Client: What is the target, and where is its site?

Consultant: It is a DUF3310 domain-containing protein from Thalassomonas, possibly just one domain of it. The site is a mostly helical surface with aromatic, aliphatic and charged side chains.

Client: The target sequence is: MKGNNMVKANNKPAPQMSAEFTRLEDWLKVLTSTYSEYPSCSLAKVILYYVGRLMKHEDIMQARDKRCDYFCMHKHWLWLIENTDYRE

The starting design, a 94-residue minibinder, is: SLPLKHLFAVAALPKVDGKPITEARVTFNRNVKDLKIKILDSPVKKKVTPDGKSLVLTFEKPLKVGDDLEVKVEVTSPDGTESGIARILVAVMN

The two are predicted to dock like this:
Amino acid sequence: MKGNNMVKANNKPAPQMSAEFTRLEDWLKVLTSTYSEYPSCSLAKVILYYVGRLMKHEDIMQARDKRCDYFCMHKHWLWLIENTDYRE
Amino acid sequence: SLPLKHLFAVAALPKVDGKPITEARVTFNRNVKDLKIKILDSPVKKKVTPDGKSLVLTFEKPLKVGDDLEVKVEVTSPDGTESGIARILVAVMN
Repeated sequence: MKGNNMVKANNKPAPQMSAEFTRLEDWLKVLTSTYSEYPSCSLAKVILYYVGRLMKHEDIMQARDKRCDYFCMHKHWLWLIENTDYRE
Repeated sequence: SLPLKHLFAVAALPKVDGKPITEARVTFNRNVKDLKIKILDSPVKKKVTPDGKSLVLTFEKPLKVGDDLEVKVEVTSPDGTESGIARILVAVMN
């Protein structure tokens, strides 16, 4: 690539979400969609775990809106687990 | 009943004591007793439970805390007229 004048700004690569972060997000979407159809405590705990991993992932610093969303989701799922009466 | 393209299984494996996990029971969102299940792209062995709701997976490489593993399986109805890919998530939680 023949950098015209911006070759230099390339010392700081543009922020991008890693494959690991994207994989976690993809799983979270599948998990929450499944929960809405088939709620269970074990599934809710897995969702909480994955939201926690996303919320703490280093890539989240590049996406302030996502950080806020996952922080709220984490509190929501924790509350849900503690306040839902799950039956077998 | 649930279409096979929506088949999904999750295992929330036990809390940590540091021991490796060599097998896991995963429970599907529908009964799979009569379905043909073929493991795709994963070094695992499988065994359907007697009640038809679960699959026991045996891992070639034991899992440890923080690991997750996606196992994809091809699922086919007994008469072969319906098929789909099911995704199995195994998560070893701390």

How do they fit together?

Consultant: They have no reliable pose, so starting contacts are unknown. All structures and binding changes here are computed, not measured. Each variant is compared with the baseline, the best design so far.

Client: Does M93F, in the binder's seventh strand, compromise recognition of the target?

Consultant: Yes, predicted recognition is compromised. The pose remains uncertain, so contacts offer no explanation.

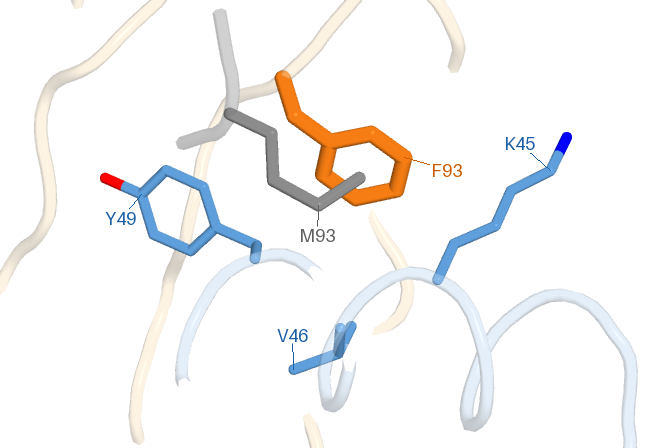
M93F near target K45, V46 and Y49, with the old side chain gray, the new one orange and target residues blue. Dashes in these pictures mark polar contacts in a single prediction; only those that persist from model to model count as bonds in the text.

Client: Explain briefly how P20T, in a loop, changes binding.

Consultant: It leaves predicted binding about as is. There is still no dependable pose, and the baseline stays.

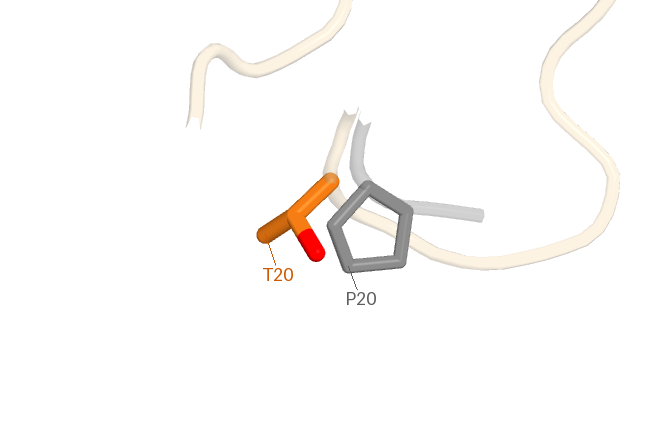
P20T, with the old binder laid onto the new pose and no target residue close enough to draw.

Client: What happens to affinity with F8H/L89N, in the first and seventh strands?

Consultant: Predicted affinity falls. Two hydrophobic side chains become more polar, but without a settled pose the cause is unclear.

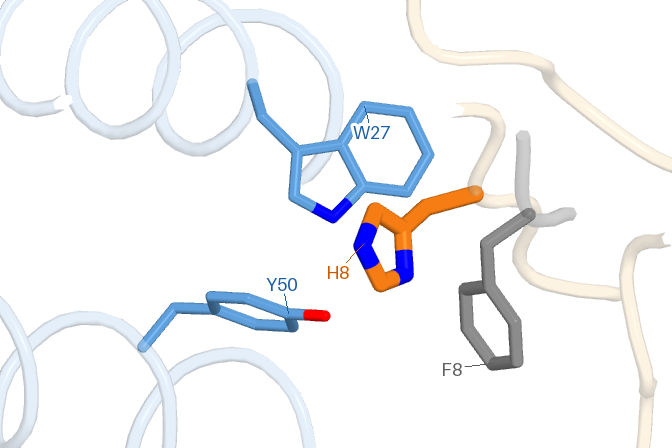
F8H near target W27 and Y50, with the old binder laid onto the new pose.

Client: Does A12K, in the first strand, hurt recognition?

Consultant: Yes, modelled recognition suffers. Lysine adds length and charge, but no trustworthy pose shows whether either matters.

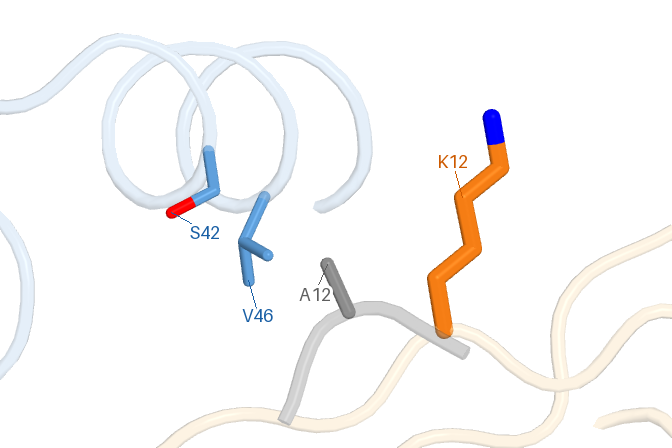
A12K near target S42 and V46.

Client: How does L7Q, in a loop, change binding?

Consultant: It boosts predicted binding and becomes the baseline. A pose emerges, with a backbone hydrogen bond between Q7 and target T34. A polar residue may suit this loop better than leucine.

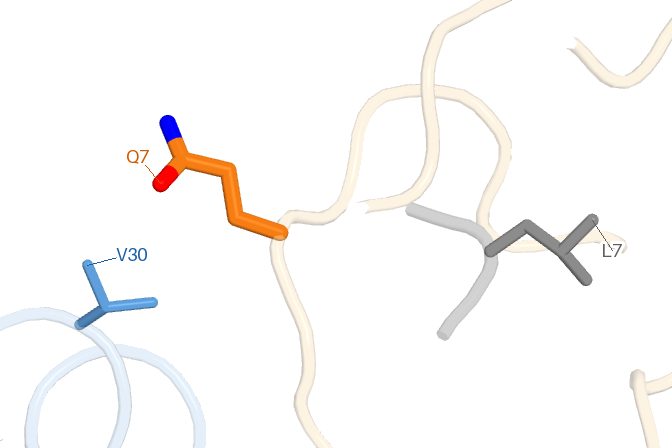
L7Q near target V30, with the old binder laid onto the new pose.

Client: What happens to affinity with D68E/A91V?

Consultant: Binder D68, in the sixth strand, forms salt bridges with target R23 and R53 and a hydrogen bond to Y50, which binder A91 only grazes. Predicted affinity rises, and both mutations are kept. E68 retains those bonds, while V91 packs against target V46 and Y49. Longer reach and added hydrophobic bulk could both contribute.

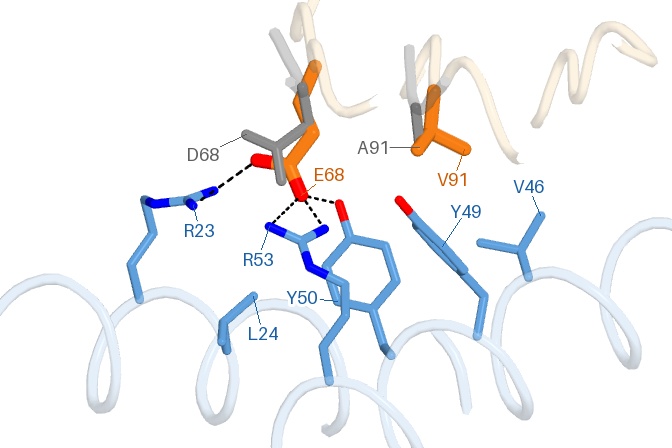
D68E/A91V among target R23, V46, Y49, Y50 and R53.

Client: Binder E68 holds those bonds, and R87 rests on target W27. Does E68R/R87F compromise recognition?

Consultant: Yes, severely in the prediction, and no reliable pose remains. An arginine facing two target arginines probably repels them, though R87F may share the blame.

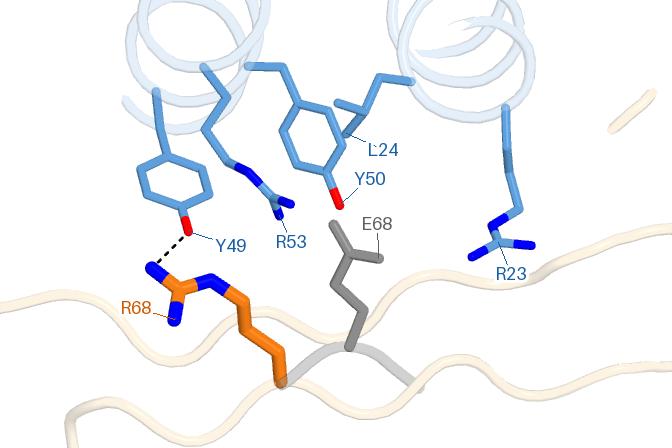
E68R near target R23, Y50 and R53.

Client: How does E68D/E70L change binding? E68 bridges the arginines, and binder E70 lies against target W27.

Consultant: It erodes predicted binding. D68 keeps the bonds and L70 still meets W27, but binder L89 loses contact with target Y50. Shortening one acid and removing another may loosen the fit.

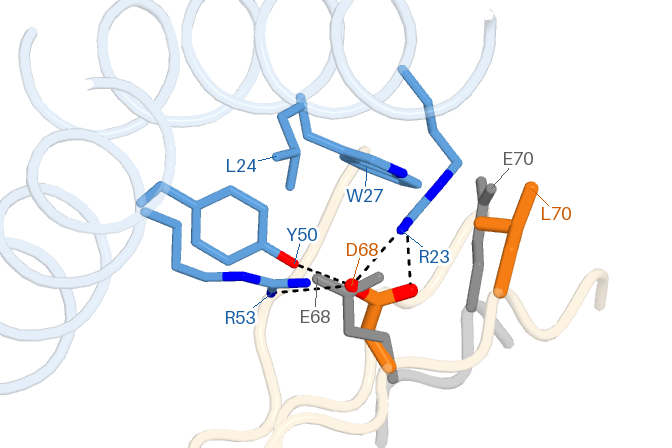
E68D/E70L near target R23, W27, Y50 and R53.

Client: Binder A12 touches target V46, and R87 touches W27. What happens to affinity with A12Q/R87L?

Consultant: Predicted affinity falls. L87 stays on W27, while Q12 has no lasting contact. Binder A11 gains packing with V46 and E70 a hydrogen bond to W27, apparently without compensating.

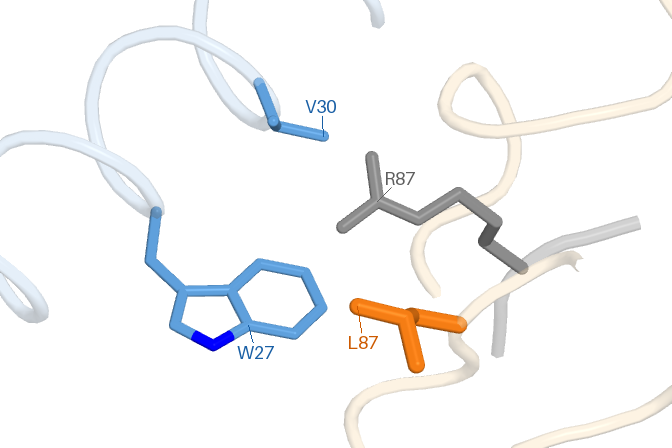
R87L near target W27 and V30.

Client: Binder A12 and M93 both contact target V46, and M93 also reaches Y49. Does A12E/M93S impair recognition?

Consultant: Yes, computed recognition is impaired. Both positions lose V46, though S93 keeps Y49. These polar replacements probably cover the hydrophobic patch less well.

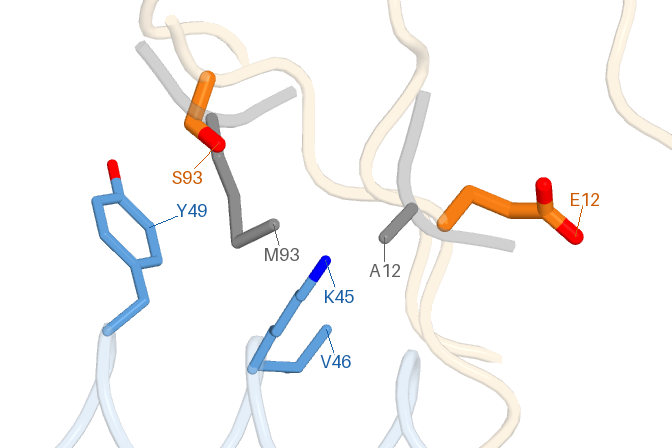
A12E/M93S near target K45, V46 and Y49.

Client: Binder K5, in a loop, just brushes target Y38. How does K5L change binding?

Consultant: Predicted binding is essentially unchanged, so the baseline stays. L5 makes no stable contact, suggesting that the brush matters little.

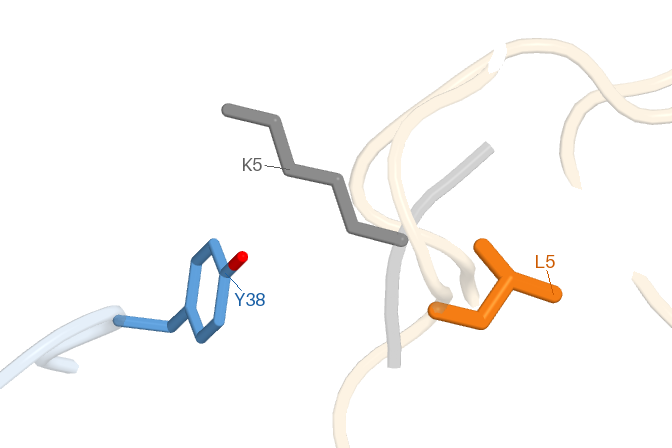
K5L near target Y38.

Client: What happens to affinity with K5S/M93W, given K5's light touch on Y38 and M93's packing on V46 and Y49?

Consultant: Predicted affinity drops. S5 has no steady contact, while W93 keeps both partners and adds target K45. The contacts don't explain the drop, though phenylalanine at 93 also fares worse, hinting that rings fit poorly.

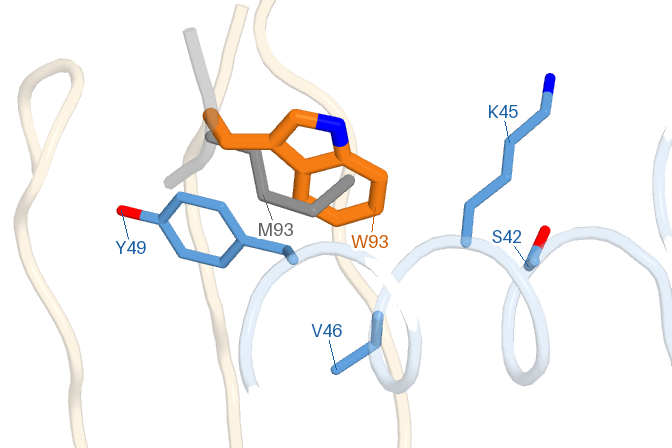
M93W near target S42, K45, V46 and Y49.

Client: In this baseline, binder Q7 has no persistent contact, and E68 bonds to R23, R53 and Y50. Does Q7L/E68D compromise recognition?

Consultant: Yes, predicted recognition weakens. L7 also lacks a steady partner and D68 keeps the bonds, so contacts give no reason. Either reversion could be responsible.

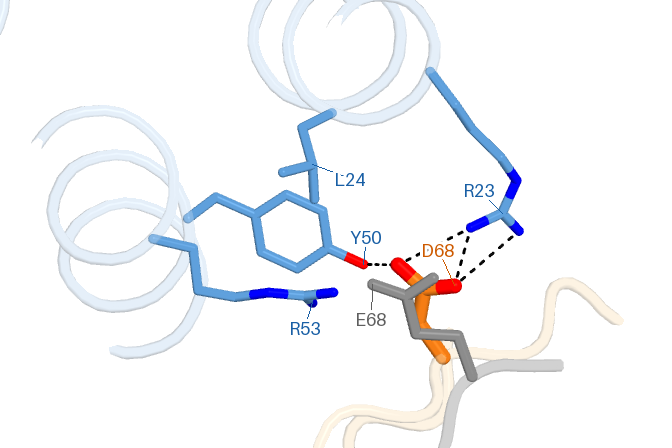
E68D near target R23, Y50 and R53.

Client: Binder V10 packs against target L31 and L43, and L89 against W27, L31 and Y50. How does V10I/L89K change binding?

Consultant: It sharply erodes predicted binding. The pose shifts, I10 loses its contacts, K89 keeps only W27 and Y50, and E68 loses its salt bridge to R23. Placing a charge in this hydrophobic patch is a plausible cause, as is crowding by isoleucine.

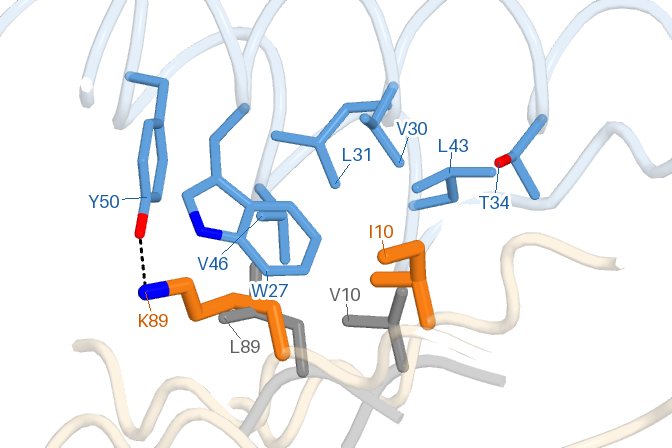
V10I/L89K among target W27, L31, L43 and Y50.

Client: Binder loop residues Q7 and F28 have no steady contacts. What happens to affinity with Q7D/F28M?

Consultant: Predicted affinity rises, making this the baseline. In a shifted pose, D7 packs against target V30, and M28 has a backbone hydrogen bond with Y38. Binder A9 gains target L31 and A11 gains S42, while L89 loses L31 and Y50. The benefit may come from this reseating, and neither mutation can be credited alone.

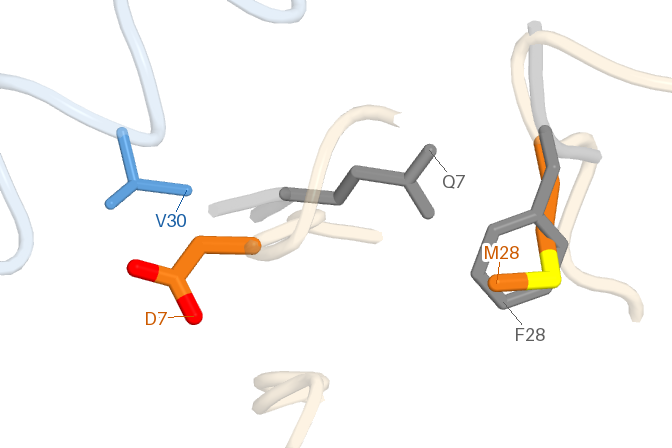
Q7D/F28M near target V30, with the old binder laid onto the new pose.

Client: Does D7T/E70R compromise recognition?

Consultant: D7 rests on target V30, while E70 now forms a salt bridge with R23 and both packs against and hydrogen-bonds to W27. Predicted recognition is badly compromised, and the pose becomes unreliable. Reversing the charge beside R23 is a likely cause, though D7T is not tested alone.

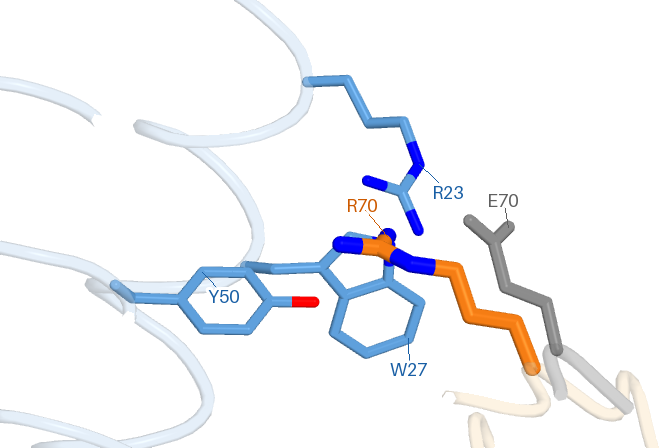
E70R near target R23, W27 and Y50, with the variant laid onto the earlier pose.

Client: Binder T27, in the second strand, packs against target Y38, and I88 skims target W27. How does T27R/I88V change binding?

Consultant: It weakens predicted binding. Both contacts persist, so they leave the loss unexplained.

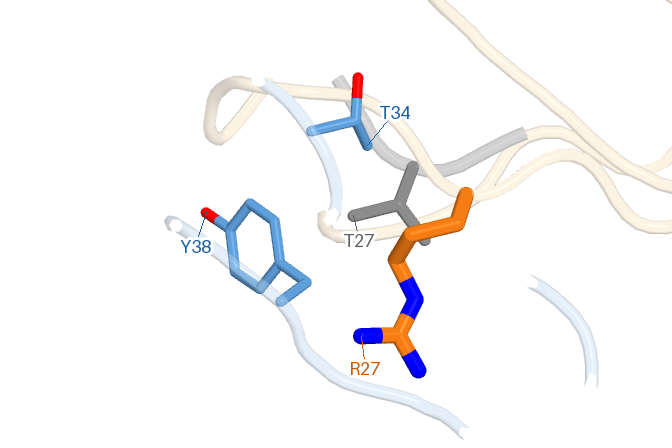
T27R near target T34 and Y38, with the old binder laid onto the new pose.

Client: What happens to affinity with T27I/E68M? T27 touches Y38, and E68 now packs against Y50 besides making its three bonds.

Consultant: Predicted affinity falls steeply, and no credible pose survives. Methionine cannot form salt bridges, which probably matters, although T27I may contribute.

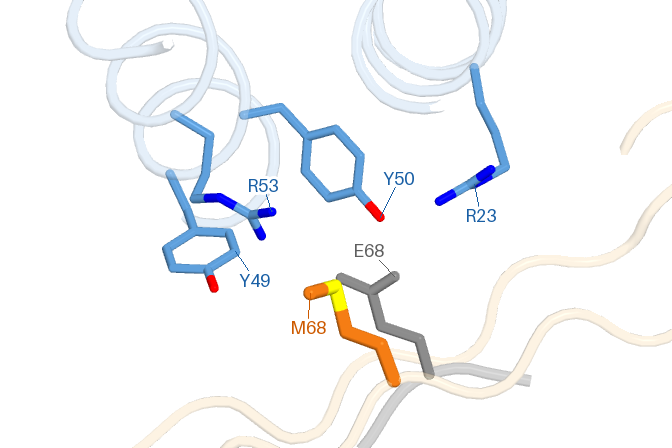
E68M near target R23, Y50 and R53.

Client: Binder R30, in a loop, has no steady contact. Does R30D compromise recognition?

Consultant: No, predicted recognition improves, and the mutation is kept. D30 has no steady contact either, so any explanation is indirect. A more negative binder might better complement the site's basic residues.

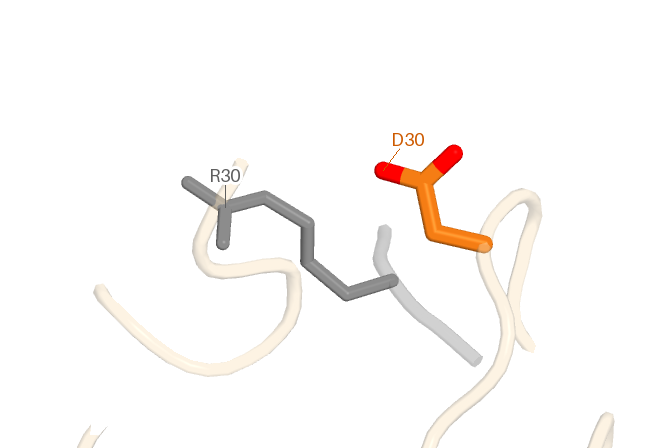
R30D, with the old binder laid onto the new pose and no target residue close enough to draw.

Client: Which design is best overall?

Consultant: That last variant, carrying L7D/F28M/R30D/D68E/A91V. It has a confident modelled interface and is predicted to bind far better than the start.

Its sequence is: SLPLKHDFAVAALPKVDGKPITEARVTMNDNVKDLKIKILDSPVKKKVTPDGKSLVLTFEKPLKVGDELEVKVEVTSPDGTESGIARILVVVMN

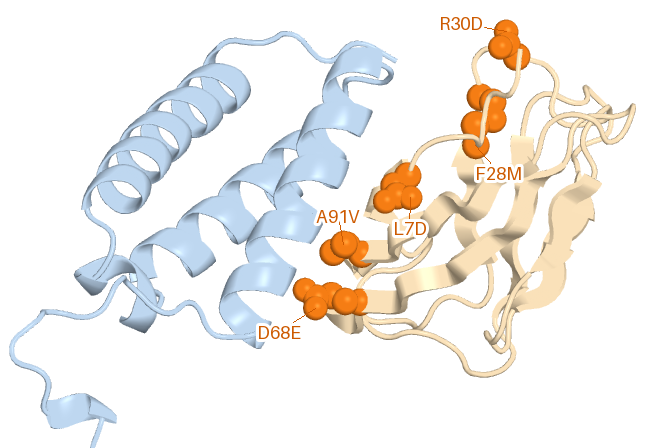
The final complex, with the target pale blue, the binder pale orange and side chains that differ from the start as orange spheres.

Client: What does this target want from a binder?

Consultant: The predictions favor acidic side chains facing the target's arginines, next to a hydrophobic strand surface. In the final model, binder E68 bridges target R23 and R53 and hydrogen-bonds to Y50, while binder R87 pairs with target D26. Binder L89, V91 and M93 supply aliphatic packing across target W27, V30, K45 and V46. The small A9 and A11 lie against target V30, L31, S42 and L43, with a backbone bond between A9 and T34.

Around the loops, binder H6 hydrogen-bonds to target E37, D7 touches V30, and F8 and N29 meet Y38. The models favor aspartate over arginine at binder position 30, despite no steady contact.

They disfavor an aromatic ring at 93 and larger polar residues at 12. The heaviest predicted losses accompany removing the charge at 68, reversing it at 68 or 70, or putting lysine at 89, though each comes with a second mutation.